# Substitutions in a minibinder against a LytTr domain protein

The target was a LytTr DNA-binding domain protein from Carnobacterium, possibly represented here by a single domain.

Target sequence: MRIRIEEDVSNDEELEVTIHCQSINEEVEALIQLLETQEESIPVFKEKKIKQLSLKDIFYFETVDNKTFVYSATEVYQTNLKLYELEVRLTNSYFIRTSKSLILNILKIEHVTPAFNSRFEAKLENNETIIISRKFAPLLKKKLEI

Starting minibinder sequence: DLEEDLEALIASMSRVAARIAEKDERFGELIELLRALDAEKAEELFEEFSKEYEDSPEVIFARKLLERYKKIVARLRQ

Modelled complex:
């Protein structure tokens, strides 16, 4: 893949990305998905403060007692979105369900290790470890082409 | 599968406890108590620990995890 950058200091439009390719293949589709993820955000709460958190900064979502928590590299927030709503909204993204309570951003995975009983351990870029349960391992394998 | 659910809860507790206070020596003791299935001592230690870090999303999440953990341990002892 060759990357060419053209600066135009007179241009005050939004960032533009042009993909020049012979055909739209899996590599091109993956690039498009990555770019679209950087444009989206969700509302989150911390200590009664509301902000929009970009999907590119989210490592995972985890629920307990129907409360959804949003984990960035260093911070934890809450959201009013339920896990099933997030799953639907993020269907064509790099977020996958890894257990009945967790949705993981696979772009944050540093490496994956096989674990006992057909499970996987995913080590994230912030040094945390996520266990992918047996039920969800096939989806992870498909997305990572392993 | 109660054992698989227990492992998941302990892993989640380990992650969130580290976010609350990664340098607190009581973090390691808490995880050891959880792995030993000593729900009563784990709860006592967590409540003492969490008082110093009130009302953060991390503490709220961890407290809810502990409640589920206690239910699983109780069912395992039936």
């Amino acid at each position: 893949m060759r990357i060419r950058i053209e600066e135009d200091v007179s241009n005050d439009e939004e960032l533009e990305v042009t993909i020049h390719c012979q055909s739209i293949n899996e590599e091109v589709e993956a690039l498009i998905q990555l770019l679209e993820t950087q444009e989206e955000s969700i509302p989150v709460f911390k200590e009664k403060k509301i902000k929009q958190l970009s999907l590119k900064d989210i490592f995972y979502f985890e629920t307990v007692d129907n409360k959804t928590f949003v984990y960035s590299a260093t911070e934890v927030y809450q959201t009013n979105l339920k896990l099933y709503e997030l799953e639907v909204r993020l269907t064509n993204s790099y977020f996958i369900r890894t257990s009945k309570s967790l949705i993981l951003n696979i772009l944050k995975i540093e490496h994956v290790t096989p674990a006992f009983n057909s499970r996987f351990e995913a080590k994230l870029e912030n040094n945390e470890t996520i266990i992918i349960s047996r039920k969800f391992a096939p989806l992870l394998k498909k997305k990572l082409e392993i | 599968d109660l054992e698989e659910d227990l492992e998941a809860l302990i892993a989640s507790m380990s992650r969130v406890a580290a976010r609350i206070a990664e340098k607190d020596e009581r973090f390691g003791e808490l995880i050891e108590l959880l792995r030993a299935l000593d729900a009563e001592k784990a709860e006592e230690l967590f409540e003492e620990f969490s008082k110093e870090y009130e009302d953060s999303p991390e503490v709220i999440f961890a407290r809810k995890l502990l409640e589920r953990y206690k239910k699983i341990v109780a069912r395992l002892r039936q």

All structures and effects on binding described here were computed, and none was measured in a laboratory.

## Round 1

Two substitutions in the binder's first helix, D to Y at position 5 and R to Y at position 19, made predicted binding much weaker. D5 had formed a salt bridge with target K100. R19 had lain against target Y71 and V76, hydrogen-bonded to the backbone of S72 and E75, and paired with E128. Tyrosine could replace neither charge, and the variant could not be placed reliably.

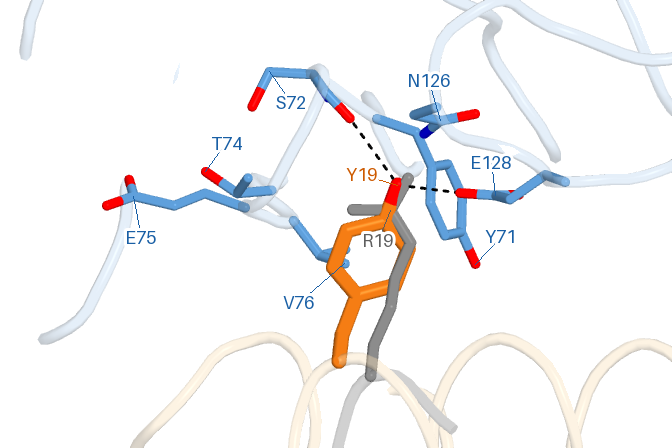
R to Y at binder position 19, with the old side chain gray, the new one orange, and target residues including Y71, V76 and E128 blue. Throughout, dashed lines are the polar contacts of just the one model drawn; only those that persist from model to model count as bonds in the text.

## Round 2

With R to Y at position 15 and F to M at position 61, the design ranked far lower. R15, in helix 1, had made a salt bridge with target E62, hydrogen-bonded to Y60 and rested on I130. F61, in helix 4, had packed against target E62, V64, F69 and Y71. No dependable complex emerged, and either loss could have been responsible.

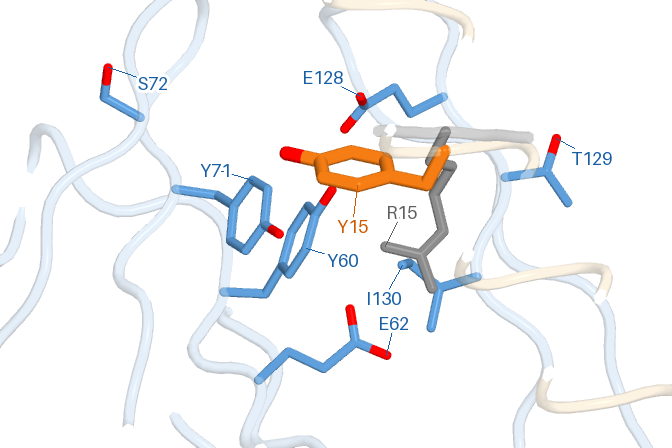
R to Y at position 15, overlaid on the earlier design's pose, with target Y60, E62 and I130.

## Round 3

On its own, F to L at position 61 was predicted to impair binding severely. The binder's placement became uncertain. Leucine is hydrophobic but lacks a flat ring, so the patch around target F69 and Y71 seemed to need a particular shape as well as a nonpolar partner.

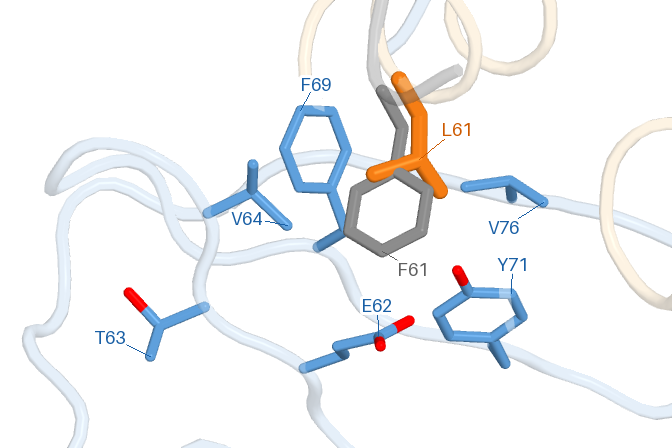
F to L at position 61, with target E62, V64, F69 and Y71.

## Round 4

Predicted affinity fell sharply with R to Y at position 19 alone. No convincing binding arrangement remained, so this substitution was enough to reproduce the outcome of round 1. Arginine probably suited the site because its long stem could pack while its charged tip reached both the target's backbone and E128.

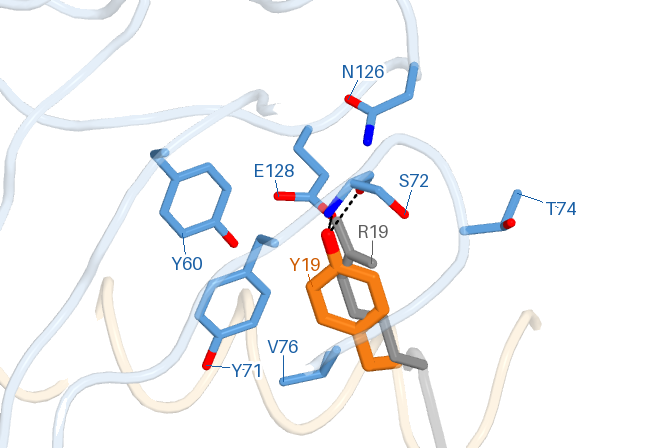
R to Y at position 19, with target Y71, S72, V76 and E128.

## Round 5

K to R at position 71 was predicted to improve binding, and the variant became the working design. The lysine, in helix 4, had made no lasting contact with the target, whereas arginine formed a salt bridge with target D65. Both are positive, so the gain probably came from arginine's reach and its broader hydrogen-bonding tip.

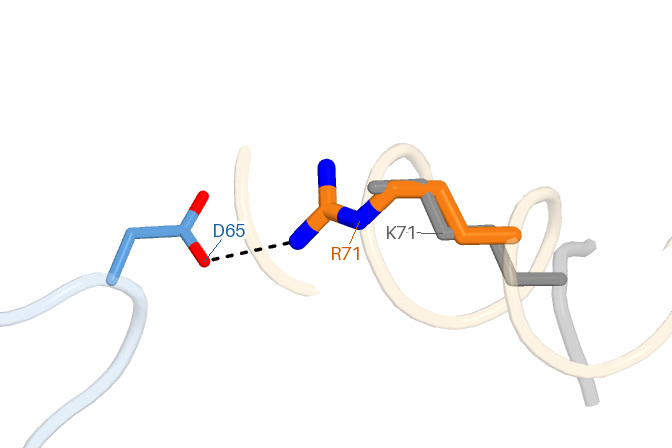
K to R at position 71, with target D65.

## Round 6

Combining D to E at position 5 with V to I at position 16 weakened predicted binding. In helix 1, I16 packed against target Y71, which valine had only grazed, but E5 did not keep the salt bridge to target K100.

Elsewhere, binder R71 lost its pairing with target D65, and binder E58 gained one with target K46 while approaching the like-charged E75. Binder E54 moved away from target E47. The lost salt bridges may have outweighed the gains, although neither substitution was isolated.

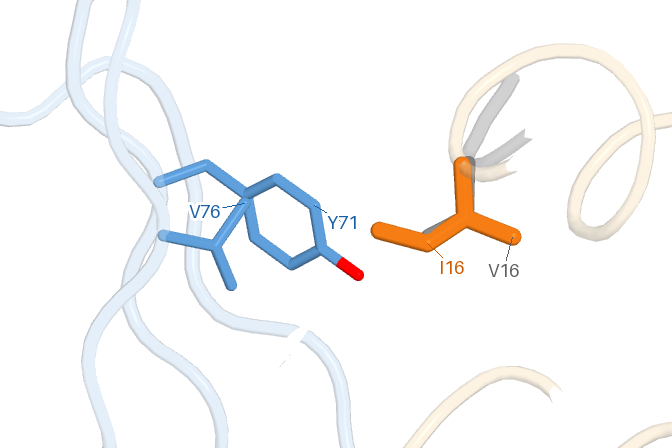
V to I at position 16, with target Y71 and V76.

## Round 7

E to Q at position 4, together with E to F at position 58, ranked far below the working design. E4, in helix 1, had only brushed target S133, while E58, in helix 4, had packed on target V76. The variant had no trustworthy pose, and those modest contacts did little to explain so large a drop.

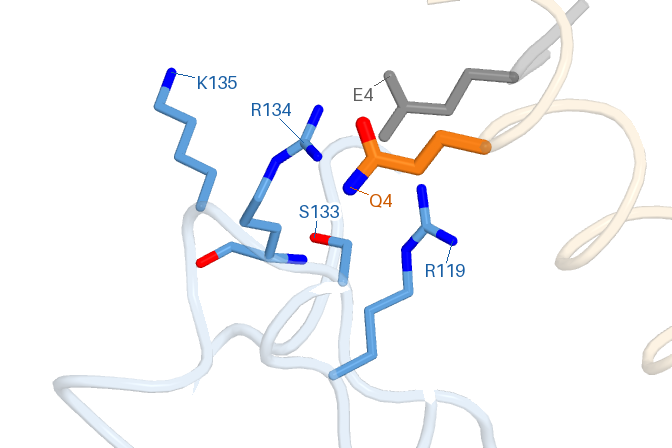
E to Q at position 4, with target R119, S133, R134 and K135.

## Round 8

Predicted binding was far weaker after E to A at position 58 and F to Y at position 61. Alanine removed most of the side chain that had met target V76, and tyrosine added a hydroxyl to the ring beside target F69 and Y71. The complex became too uncertain to show which mattered more.

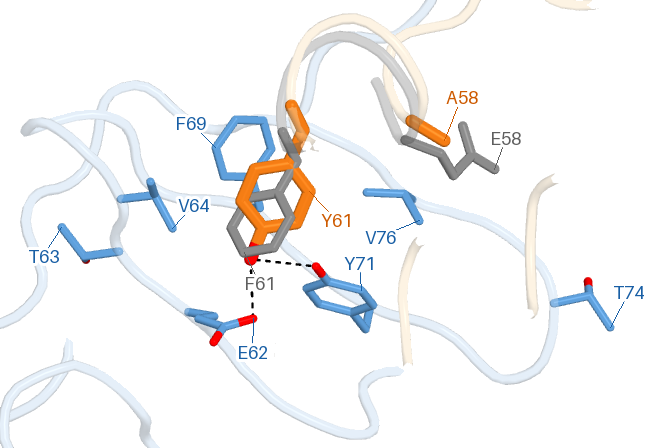
F to Y at position 61 and E to A at position 58, with target V64, F69, Y71 and V76.

## Round 9

D to E at position 5 and P to G at position 57 brought a steep fall in predicted affinity. The binder found no well-defined position. D5 had paired with target K100, and P57, at the start of helix 4, had nestled against target K46, F69, V76 and Y77. Glycine offers neither proline's packing surface nor its rigidity, a plausible cost, although E5 may have contributed.

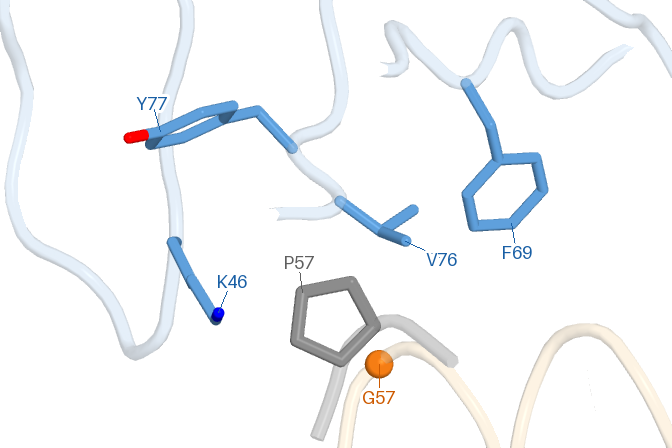
P to G at position 57, with target K46, F69, V76 and Y77.

## Round 10

R to Y at position 19, now in the design carrying R71, again ranked far lower. The complex was poorly defined. The added salt bridge to target D65 apparently could not compensate for removing R19's packing and its links to target S72 and E128.

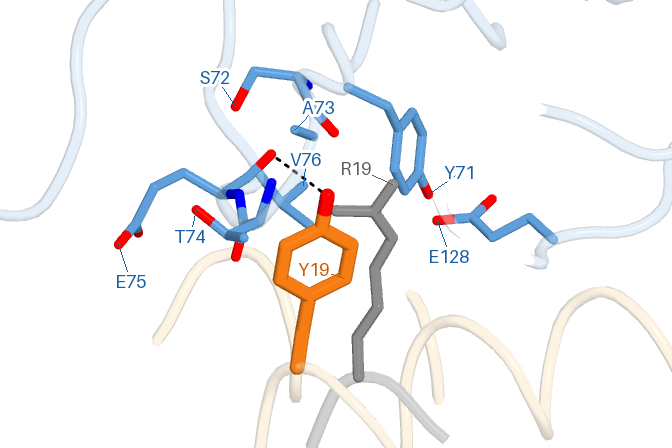
R to Y at position 19, with target Y71, S72, V76 and E128.

## Round 11

The single substitution L to A at position 65 was predicted to impair binding greatly. L65, in helix 4, had packed against target V64, and with alanine no reliable pose remained. The methyl group was probably too short to cover that valine, though the leucine might also have supported the binder's own fold.

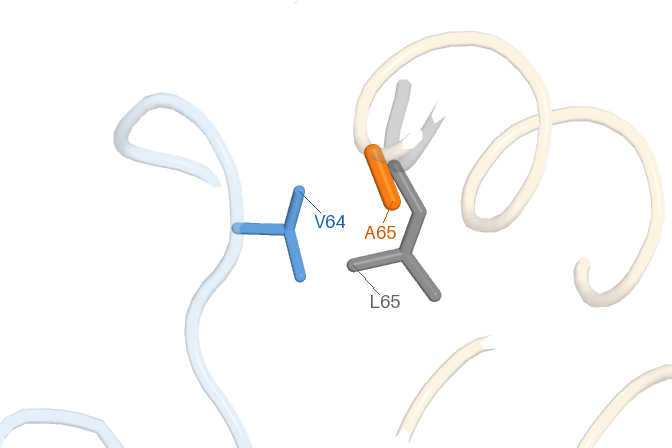
L to A at position 65, with target V64.

## Round 12

Although both kept their charge, E to D at position 4 and R to K at position 19 made predicted binding much weaker. The variant could not be docked with confidence. E4 had scarcely met target S133, making R19 the likelier cause. Lysine lacks the flat, branched tip with which arginine had engaged both target E128 and the S72 backbone.

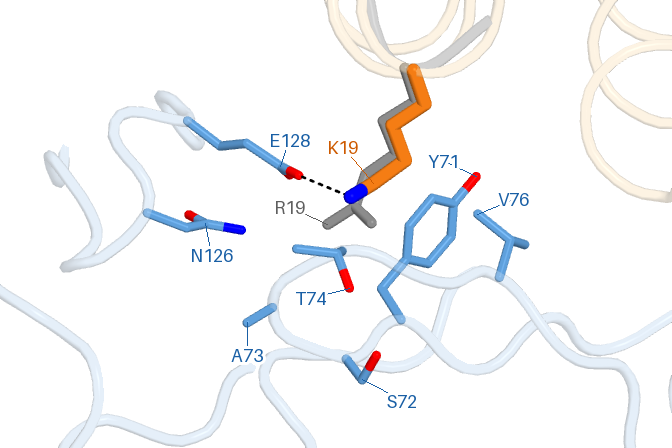
R to K at position 19, with target Y71, S72, V76 and E128.

## Round 13

R to H at position 19 and F to H at position 61 lowered predicted affinity greatly. H19 still packed on target Y71 and V76, but it lost the S72 backbone bond and held E128 through a hydrogen bond in place of a salt bridge. H61 kept contact with target E62, F69 and Y71, gave up V64, and hydrogen-bonded to Y71.

Binder E58 also paired with target K46 and neared the like-charged E75. Given the earlier rounds, losing R19 was a plausible cause, but the two effects were not separated.

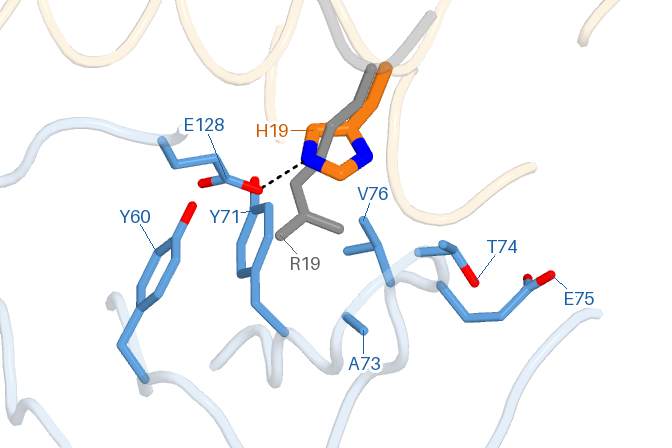
R to H at position 19, with target Y71, V76 and E128.

## Round 14

The design ranked far lower with R to A at position 15 alone. R15 had paired with target E62 and packed against E128 and I130. Alanine could do neither, and the pose became unreliable. Together with round 2, this suggested a need for a long, positive side chain beside these acidic residues.

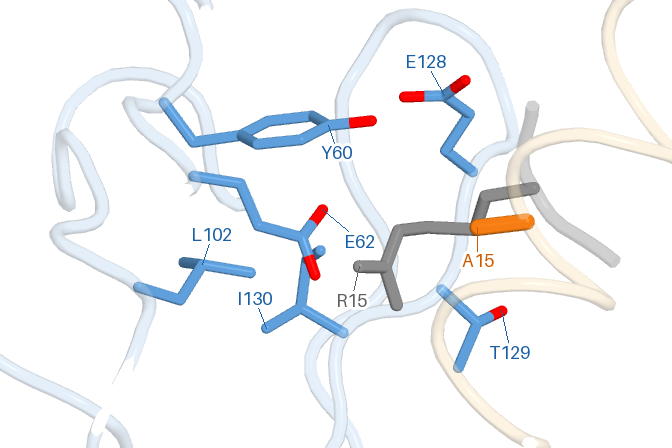
R to A at position 15, overlaid on the earlier design's pose, with target E62, E128 and I130.

## Round 15

By itself, F to Y at position 61 caused a large drop in predicted affinity. No credible complex was found, so this substitution could account for round 8 without any help from position 58. An aromatic ring was evidently not sufficient, perhaps because the hydroxyl had no room among target E62, V64, F69 and Y71.

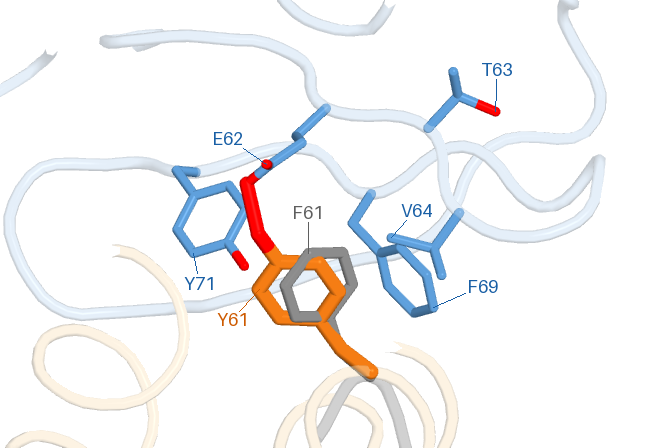
F to Y at position 61, with target E62, V64, F69 and Y71.

## Round 16

S to L at position 56 and F to H at position 61 made predicted binding stronger, and both entered the working design. In the loop before helix 4, L56 lightly touched target K46 and E47, where serine had made no steady contact. H61 again traded packing on target V64 for a hydrogen bond to Y71, while staying against E62, F69 and Y71.

Binder R19 lost contact with target V76, and binder E54 no longer sat near the like-charged target E47. Neither substitution could be credited alone, but histidine was tolerated here, which pointed toward H19 as the problem in round 13.

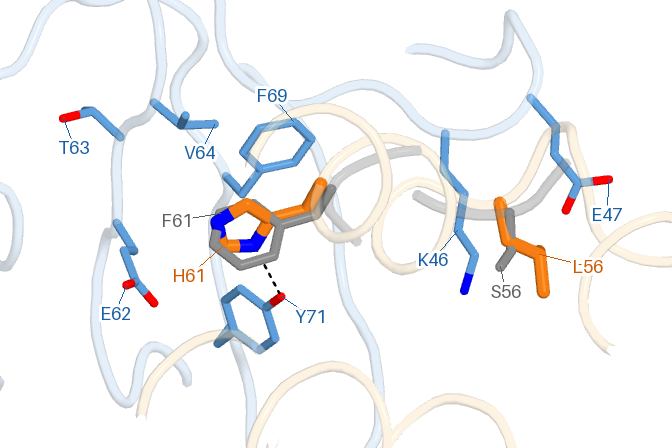
F to H at position 61 and S to L at position 56, with target K46, E47, F69 and Y71.

## Round 17

Predicted affinity fell with S to M at position 12 and L to I at position 56. In helix 1, S12 had hydrogen-bonded to target E62, whereas methionine only packed against it. I56 kept a faint contact with target E47 but none with K46. Depriving a carboxylate of its polar partner seemed the likelier cost, though the loop substitution may have added to it.

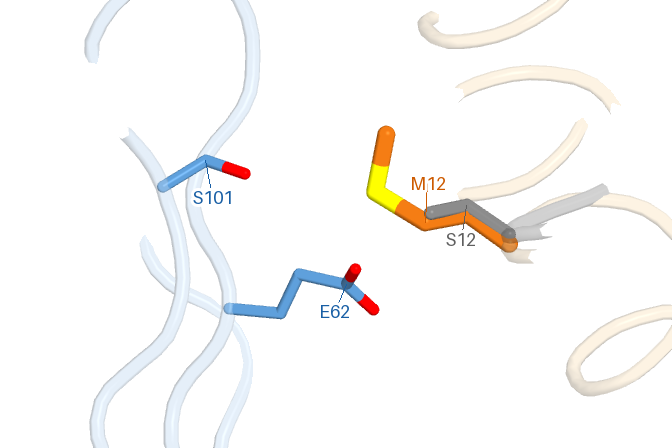
S to M at position 12, with target E62 and S101.

## Round 18

E to Q at position 7 and K to L at position 64 raised predicted affinity, and both were carried forward. In helix 1, Q7 gave up the salt bridge to target R119. In helix 4, L64 kept the lysine's contacts with target V64 and K67 and added F69, which binder P57 also now touched.

Binder R15 lost its packing on target E128, R71 lost its bridge to target D65, and binder E67 moved away from that same acid. Better hydrophobic packing and removal of a positive charge beside target K67 could explain the gain, but L64 was not tested alone.

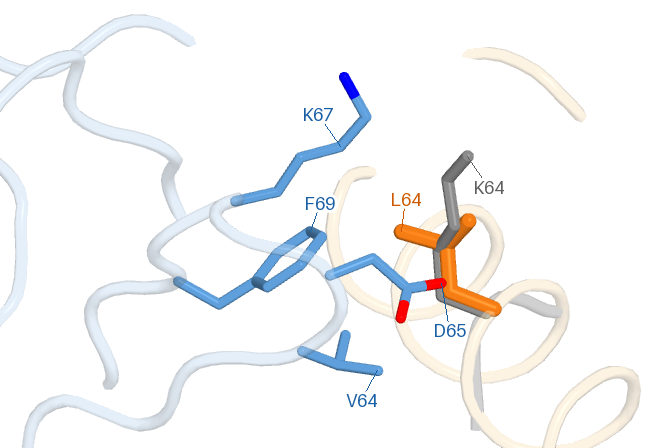
K to L at position 64, with target V64, K67 and F69.

## Round 19

L to N at position 56 and H to R at position 61 were predicted to impair binding heavily. L56 had rested on target E47, and H61 had fitted against target E62, F69 and Y71, hydrogen-bonding to the last. The variant had no secure placement. A long, charged arginine probably fitted poorly where compact rings had served, though N56 could have shared the blame.

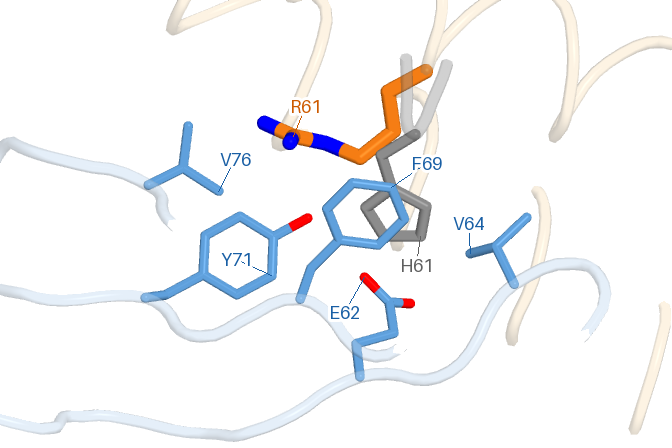
H to R at position 61, with target E62, F69 and Y71.

## The final design and what the target favors

The working design from round 18 was the best overall, ranking far above the start with a confidently predicted interface. It carried E to Q at position 7, S to L at position 56, F to H at position 61, K to L at position 64 and K to R at position 71.

Final sequence: DLEEDLQALIASMSRVAARIAEKDERFGELIELLRALDAEKAEELFEEFSKEYEDLPEVIHARLLLERYKRIVARLRQ

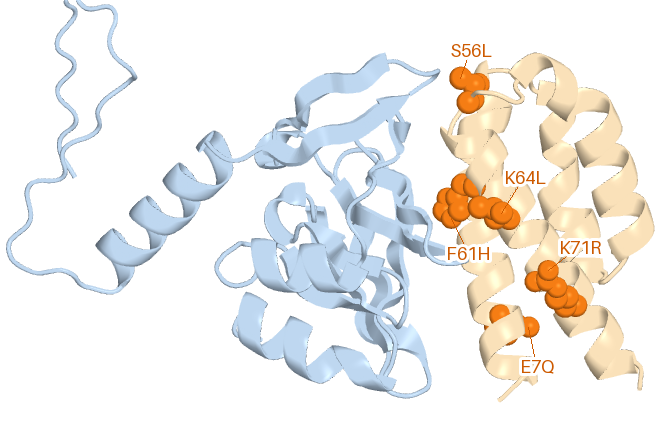
The whole final complex, with the target pale blue, the binder pale orange, and side chains that differ from the start as orange spheres.

On helix 1, the predictions favored arginine at position 15, against target E62 and I130, and at position 19, against target Y71, E128 and the backbone of S72 and A73. Every variant that replaced either ranked far lower. Paired substitutions gave weaker support for keeping S12 as a small hydrogen-bond donor to target E62, and D5 as the partner of target K100.

On helix 4, the predictions favored close packing over target V64, F69, Y71 and V76, supplied by binder P57, E58, I60, H61, L64 and L65, with L56 alongside on target E47. Position 61 did best with a compact flat ring, either phenylalanine or, in combination with L56, histidine. At the edge, binder R68 packed on target V64 and paired with D65. The salt bridges from binder positions 7 and 71 appeared dispensable.

The predictions argued against replacing R15 or R19, even with a like charge, against shrinking P57 or L65, and against tyrosine or non-aromatic side chains at position 61. Of these, the evidence on lysine at position 19, glycine at 57, and methionine or arginine at 61 came only from paired substitutions.